The binder covers a largely helical patch on an EthD family reductase from Sulfobacillus, where aromatic side chains lie among acidic and other polar ones. It is a 93-residue minibinder that meets this surface mainly through its second helix.

Target sequence: MVSLFALYRRPADEAAFLDYYRNHHVPLARTMPGLLSLEWGHPSALAPGESAEWYIVAEMRFANRAAMDAALASSEGRAALRDVQQFAGNLVTMRVVNWE

Starting binder sequence: NNFFSKKEKAAYHLLRFRIKNALQRFKDGEIPLKALLALIRIKFSSFKKSLDPDVARKLLKILIKDAFEYMKKEGFSDEDIKIIIKEMLKMLQ

Co-folded model of the target and the binder:
Amino acid sequence: MVSLFALYRRPADEAAFLDYYRNHHVPLARTMPGLLSLEWGHPSALAPGESAEWYIVAEMRFANRAAMDAALASSEGRAALRDVQQFAGNLVTMRVVNWE
Amino acid sequence: NNFFSKKEKAAYHLLRFRIKNALQRFKDGEIPLKALLALIRIKFSSFKKSLDPDVARKLLKILIKDAFEYMKKEGFSDEDIKIIIKEMLKMLQ
């Protein structure tokens, strides 16, 4: 099991960002072949009164690393990667987790 | 002619690149108009936050004129140009 995490810093216009993310980017990302699940949300800090480091966290799950690599190399995956650079290029960090 | 800093010029050229890319994606049918308008708001808002308000306003006026000329040259419909320019002008407020 492998997860691709997309971590987004807070944008200047939260409403416009969320509208685009929810209504265009997420539906596009869900078209990737081999994607088992896509879940996203707004993290909060563990301690009350502290701000979260990230505005949005998304987890995309795949059966294994090869399935993830194939998804990202597909026409759908290339489109999703291009899209994230357009709306959030300076805000997004991506990390892979190989679950024990 | 103007006296913008190197940082301000770099920010302008990056915004110009991103806006033209978004306009081309719309023209090519990759994104719908609603998505283009959201991208414009996202990028204009980030730009306004990154600079002195008076400088940002001056540079956005230049960008809007450049975008209008680009859209006319590239054959955007007059209806689409009107809607897009209206959204950009709202961001000057």

At the outset, the binder's second helix rests against the target's Ala12, Ala16, Phe17, Tyr20 and Phe87. Binder Ile31, in the preceding loop, meets target His24, and binder Arg25, in the first helix, forms a salt bridge with target Asp83. All structures and binding effects described here are computed, and only experiments could confirm them. Each mutant is built on the best design so far, called the working design, and is compared with it.

The first mutant is K43L, in the second helix, where the lysine donates a hydrogen bond to the backbone of target Gln86 and lies against target Phe87. The replacement is predicted to boost binding. Leucine only grazes Gln86, but the neighboring binder residue Ile42 now reaches Phe87. Removing a charge beside the aromatic ring may allow a snugger nonpolar fit that outweighs the lost hydrogen bond. K43L enters the working design.

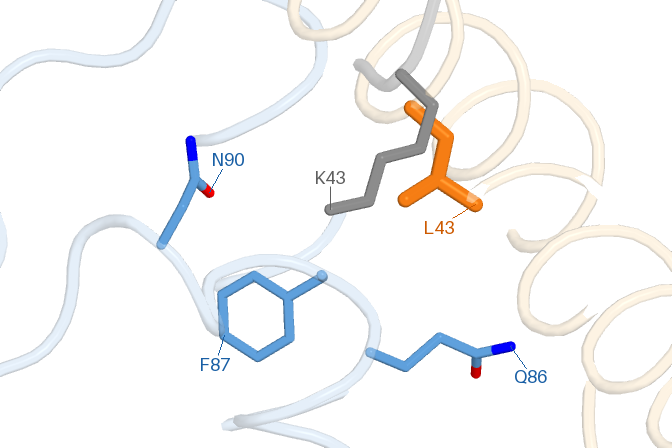
K43L beside target Gln86, Phe87 and Asn90, with the old side chain in gray, the new one in orange and target residues in blue. Throughout, dashed lines are the polar contacts of just the one model drawn; some don't hold up in repeat predictions, and the text doesn't count them.

A22I+L39F alters both helices. Ala22 just brushes target Gln86, while Leu39 sits against target Tyr20, Gln86 and Phe87. Predicted affinity falls steeply. Phe39 keeps the same partners and Ile22 has no lasting contact, but binder Arg18 loses its backbone hydrogen bond to Gln86 and Ile42 loses Phe87. The added bulk may push the surfaces apart, though either replacement could be responsible.

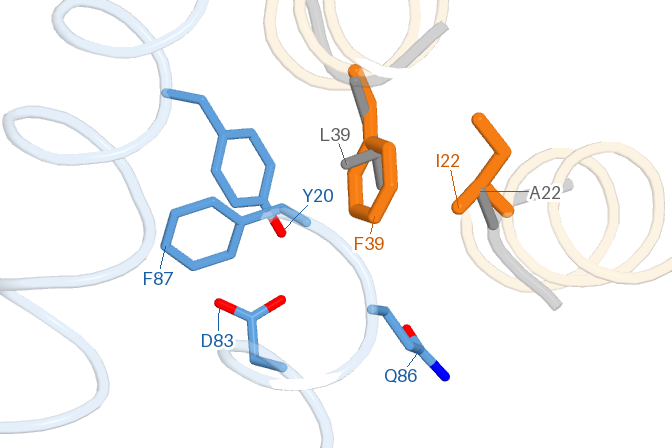
A22I+L39F with target Tyr20, Asp83, Gln86 and Phe87.

S45F replaces a second-helix serine that lightly touches target Ala12 and Asp13. This is predicted to diminish binding greatly, and the model no longer places the binder reliably. A large ring probably finds too little room against this target loop. The serine stays.

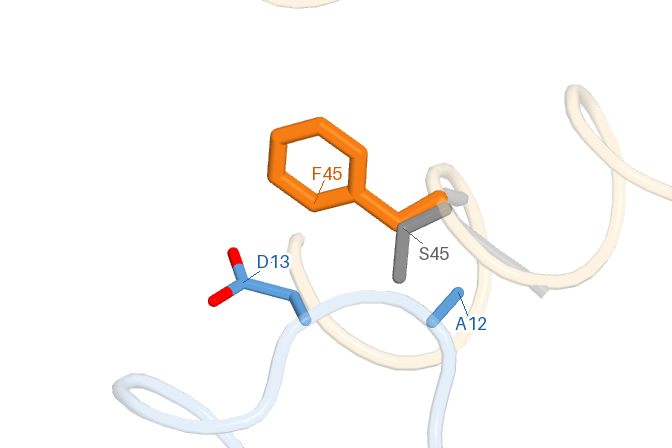
S45F near target Ala12 and Asp13.

R18K+K34R exchanges one basic residue for another in each helix. Arg18 has a backbone hydrogen bond with target Gln86, and Lys34 makes only glancing contact with target Asp19. Predicted affinity rises. Lys18 preserves the hydrogen bond, while Arg34 forms a salt bridge with Asp19. Arginine's broad guanidinium group suits a carboxylate, so the bridge is a plausible source of the gain, although neither replacement is tested alone. Both are carried forward.

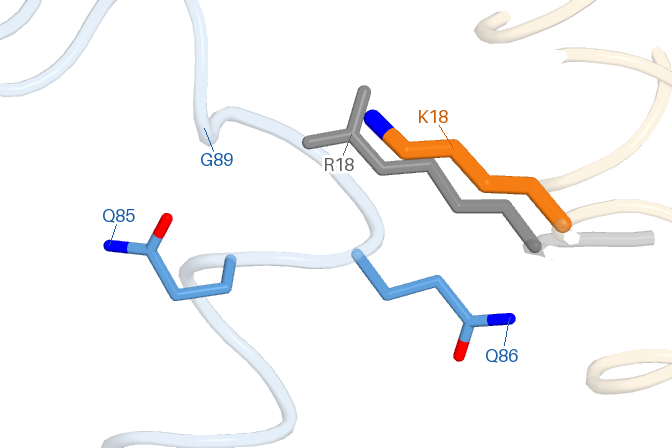
R18K with target Gln85, Gln86 and Gly89.

In R41H+L43Y, both sites lie on the second helix. Arg41 forms a salt bridge with target Asp13 and leans on target Ala16, while Leu43 skims target Gln86. The pair brings a large decrease in predicted affinity and leaves the binding position uncertain. Histidine is shorter than arginine and mostly neutral, so it probably cannot keep the bridge, and tyrosine may add crowding.

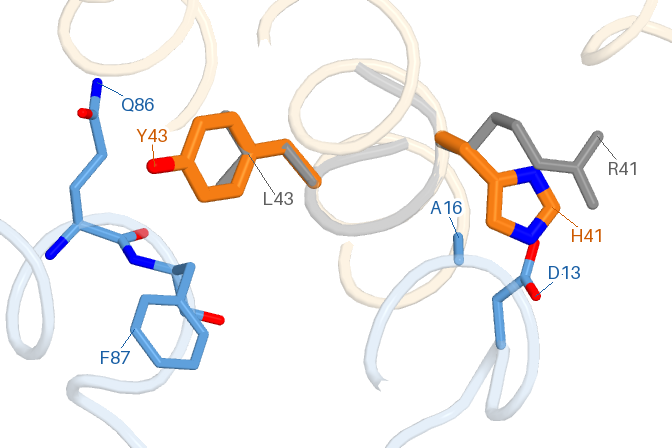
R41H+L43Y laid onto the working design's pose, with target Asp13, Ala16, Gln86 and Phe87.

L39P+K49N changes the leucine that contacts target Tyr20 and Phe87, along with a lysine that rests on target Ala12. Predicted affinity drops sharply, and no dependable arrangement of the complex emerges. Proline is the likelier culprit, since it lacks the backbone NH that a helix needs and offers the rings less nonpolar surface.

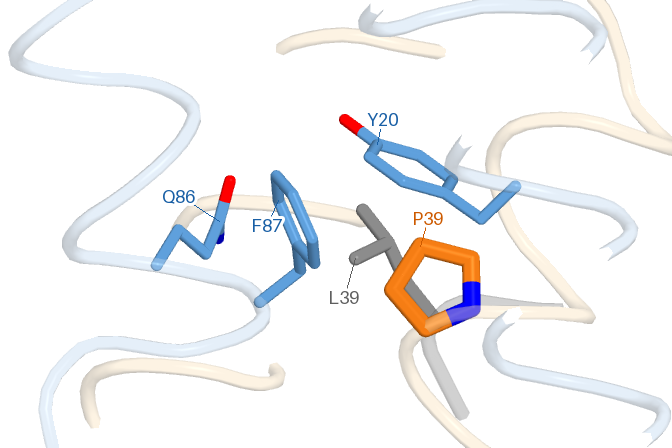
L39P laid onto the working design's pose, with target Tyr20, Gln86 and Phe87.

L39Q changes that same leucine, against target Tyr20 and Phe87, with no accompanying replacement. It is predicted to diminish binding severely, and the binder's placement becomes unreliable. Glutamine is close to leucine in size and comfortable in a helix, which suggests that the aromatic patch depends on the leucine's hydrophobic character.

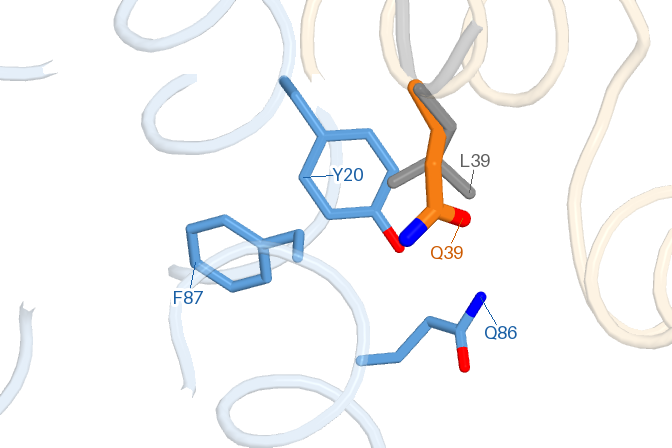
L39Q with target Tyr20, Gln86 and Phe87.

R41E+I42V acts on adjacent residues. Arg41 pairs with target Asp13 and touches Ala16, and Ile42 nestles among target Ala16, Phe17, Tyr20 and Phe87. A steep fall in predicted affinity follows, with no trustworthy model of the complex. Glutamate would face Asp13 with a like charge, and the shorter valine may leave a gap among the rings. Either could contribute.

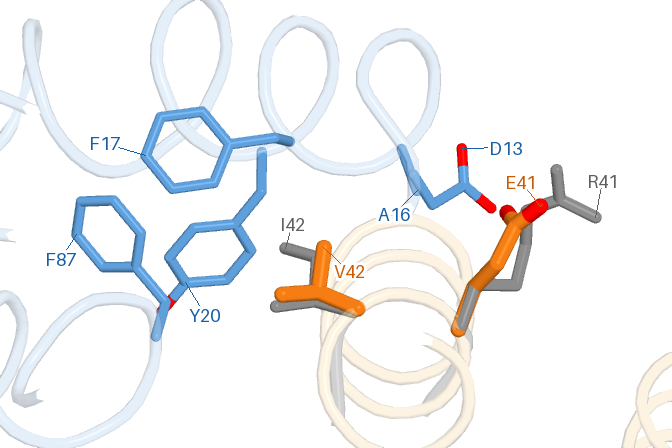
R41E+I42V laid onto the working design's pose, with target Asp13, Ala16, Phe17, Tyr20 and Phe87.

K18T+I31T puts threonine in the first helix and in the loop. Lys18 has the backbone hydrogen bond with target Gln86, and Ile31 lies against target His24. Predicted affinity decreases markedly. Yet both interactions survive, and Thr18 even adds side-chain contact with Gln86, so the contacts do not explain the loss. Threonine's weaker helix preference or smaller nonpolar surface might matter.

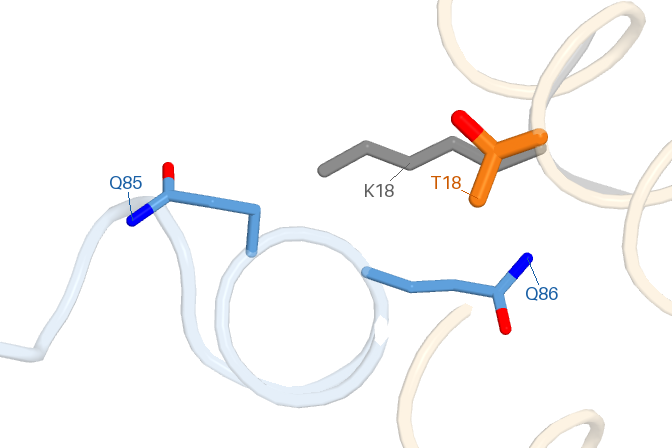
K18T next to target Gln85 and Gln86.

I31V+L39E shortens the loop residue touching target His24 and puts an acid in place of the leucine on target Tyr20 and Phe87. The mutant is predicted to diminish binding greatly, and its position on the target is unresolved. Burying a carboxylate against aromatic rings is costly, so Glu39 is the more probable cause.

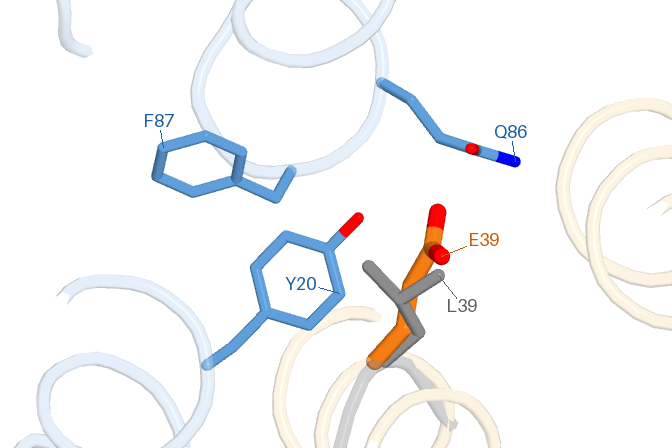
L39E laid onto the working design's pose, with target Tyr20, Gln86 and Phe87.

A35E+L39M changes residues one helical turn apart. Ala35 sits against target Tyr20 and His24, and Leu39 against Tyr20 and Phe87. Here predicted affinity falls a long way, without a well-defined complex. Glutamate may be too large and too charged for the alanine's space. Methionine remains nonpolar, but this pair cannot show whether it would be tolerated alone.

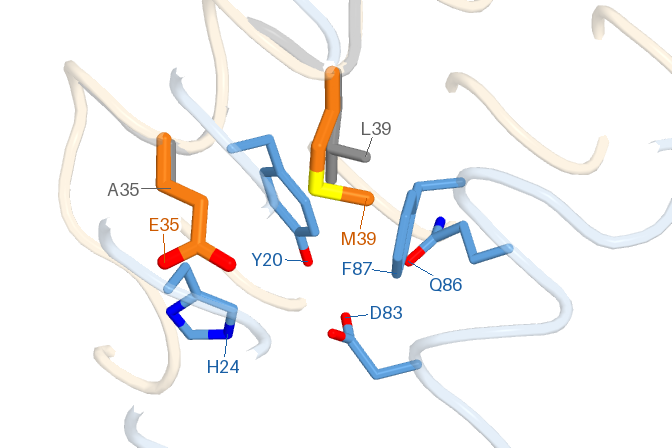
A35E+L39M laid onto the working design's pose, with target Tyr20, His24, Asp83, Gln86 and Phe87.

The next mutant, A38R+L43Q, replaces a second-helix alanine in contact with target Tyr20 and the leucine at the fringe of target Gln86. Predicted affinity decreases drastically, and the model cannot settle on a placement. A long, charged arginine may not fit against the target helix, while glutamine could undo the benefit of a nonpolar residue at binder position 43.

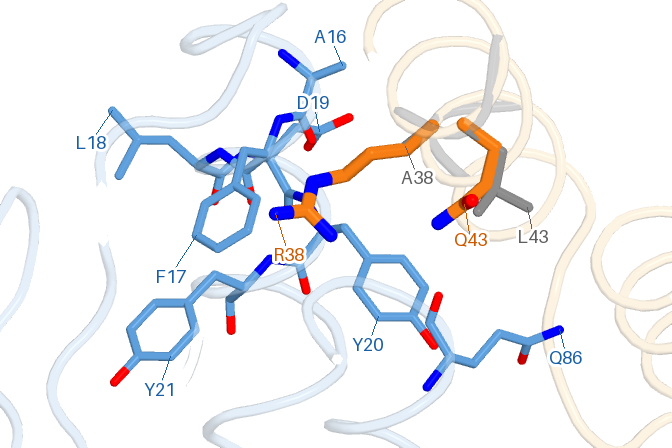
A38R+L43Q laid onto the working design's pose, with target residues including Ala16, Asp19, Tyr20 and Gln86.

R41M+I42S returns to the arginine bridging to target Asp13 and the isoleucine amid target Ala16, Phe17, Tyr20 and Phe87. Together they are predicted to diminish binding heavily, leaving the docking in doubt. Methionine cannot form a salt bridge, and serine is small and polar, so the mutant probably gives up charge pairing and hydrophobic contact at once.

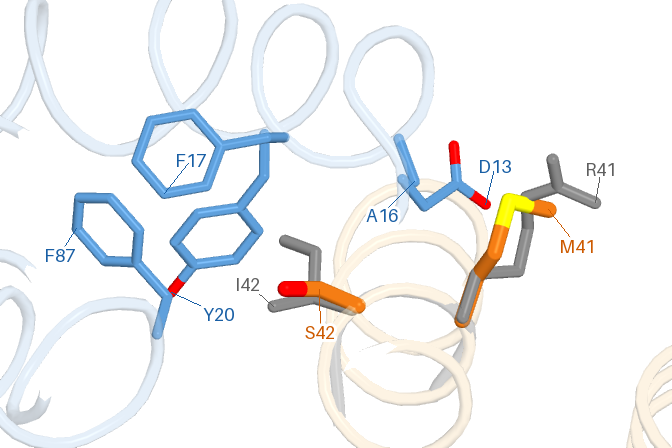
R41M+I42S laid onto the working design's pose, with target Asp13, Ala16, Phe17, Tyr20 and Phe87.

Y12F removes the hydroxyl from a first-helix tyrosine that has no persistent contact with the target. Predicted affinity is essentially unchanged. Phenylalanine also stays clear of the target, as might be expected this far from the interface. The working design keeps its tyrosine.

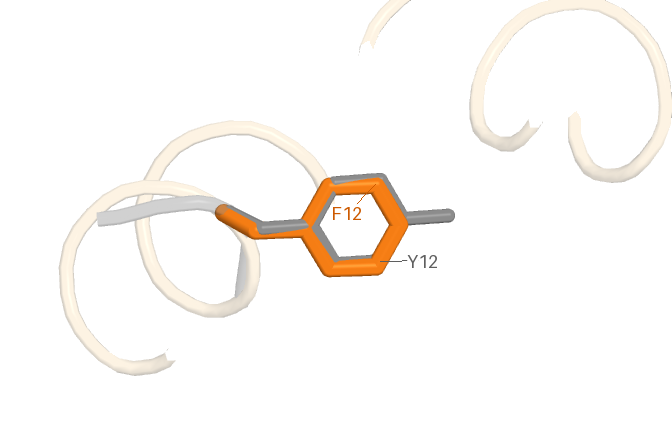
Y12F, with no target residue close enough to be drawn.

P32N+A35K involves a loop proline that grazes target His24 and the alanine against target Tyr20 and His24. The result is a sharp fall in predicted affinity and an uncertain binding mode. Lysine and glutamate have now each accompanied a large loss at binder position 35, which suggests a lack of room for long, charged side chains of either sign. Losing the proline may also loosen the loop.

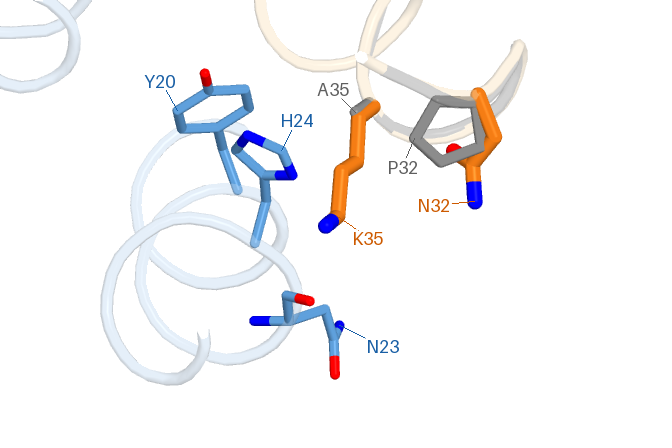
P32N+A35K laid onto the working design's pose, with target Tyr20, Asn23 and His24.

K49S shortens the second-helix lysine that rests on target Ala12. Predicted affinity holds about level. Serine barely reaches Ala12, so this peripheral contact seems to contribute little, which supports proline as the main problem in L39P+K49N. Lys49 is retained.

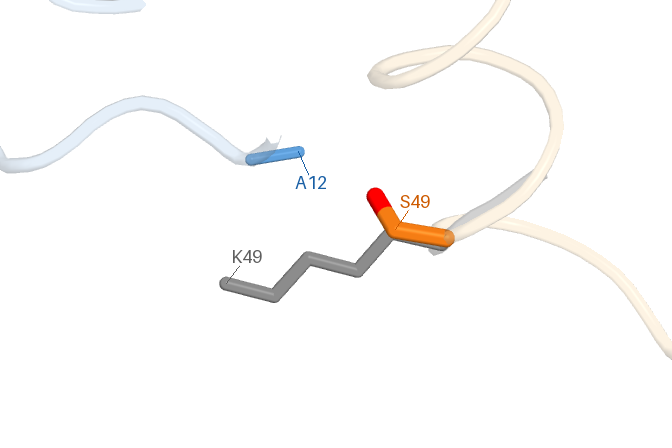
K49S beside target Ala12.

L14D+A38V combines a first-helix site, where the leucine has no stable target contact, with the alanine against target Tyr20. Predicted affinity increases. Asp14 remains off the interface, while Val38 touches target Ala16 and Asp19 as well as Tyr20, and binder Ala35 gives up its contact with Tyr20. A compact nonpolar branch seems to fill space that arginine could not use, though an indirect contribution from Asp14 cannot be excluded. Both replacements join the working design.

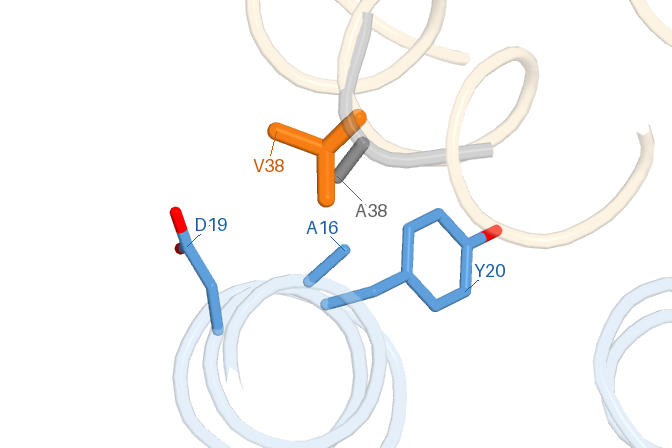
A38V with target Ala16, Asp19 and Tyr20.

L39Q+F44M tests glutamine at position 39 in this new background. Leu39 contacts target Tyr20, Gln86 and Phe87, whereas Phe44, also on the second helix, has no lasting target partner. Predicted affinity falls, though less severely than with L39Q earlier. Gln39 hydrogen-bonds to Tyr20 and Gln86 and lies against both, but no longer touches Phe87, and Met44 stays off the target. Around Gln86, binder Asn21 gains a hydrogen bond and Lys18 gains side-chain contact, while Arg25 loses a hydrogen bond. The new polar interactions apparently do not make up for the leucine's hydrophobic fit, although F44M may share in the loss. Neither replacement is kept.

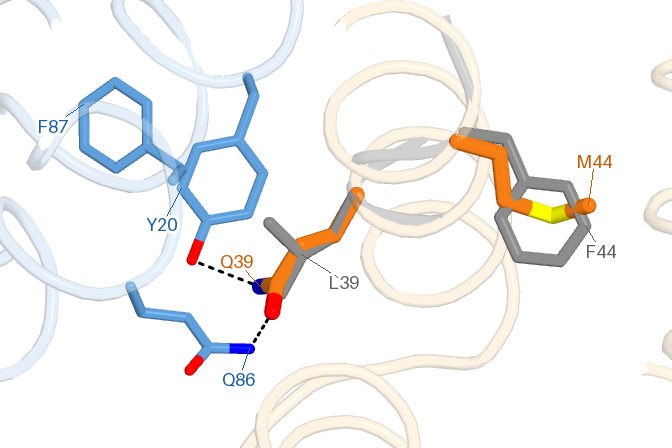
L39Q+F44M with target Tyr20, Gln86 and Phe87.

The best design overall carries L14D+R18K+K34R+A38V+K43L. Its predicted affinity is far higher than that of the starting binder, and its interface is modelled with confidence.

Final binder sequence: NNFFSKKEKAAYHDLRFKIKNALQRFKDGEIPLRALLVLIRILFSSFKKSLDPDVARKLLKILIKDAFEYMKKEGFSDEDIKIIIKEMLKMLQ

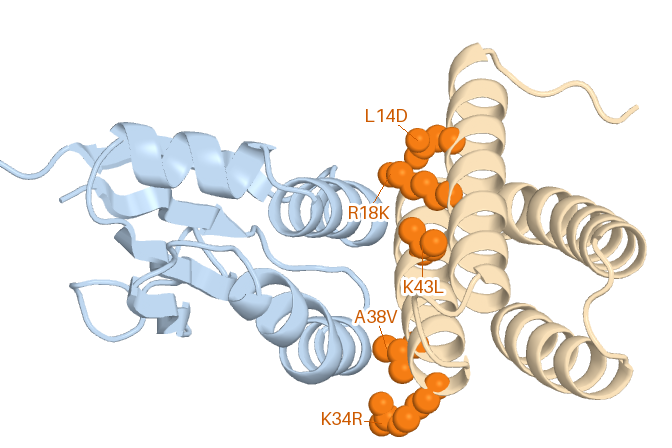
The final complex, with the target in pale blue, the binder in pale orange and the side chains that differ from the start as orange spheres.

For this target, the predictions favor a closely fitted aliphatic center on the binder's second helix. Leu39 and Ile42 cover the target's Tyr20 and Phe87, with Ile42 also reaching Ala16 and Phe17, and Val38 extends the contact along the target helix. Binder position 39 has the most evidence, since every mutant that replaces its leucine lowers predicted affinity. Leucine is also preferred to lysine at position 43, and small residues appear to suit positions 35 and 45.

Around that center, the predictions favor arginines facing the target's acids: binder Arg25 with Asp83, Arg34 with Asp19 and Arg41 with Asp13. Hydrogen bonds complete the rim, linking binder Lys18 to target Gln86, Arg25 to Tyr20 and Gln86, and Ser46 to Asn90. Binder positions 12 and 49 tolerate the single replacements tried there. The changes to avoid are polar residues or proline in the aliphatic center, long charged side chains at 35 or 38, an aromatic ring at 45, and loss of the positive charge at 41, bearing in mind that several of these are inferred from paired replacements.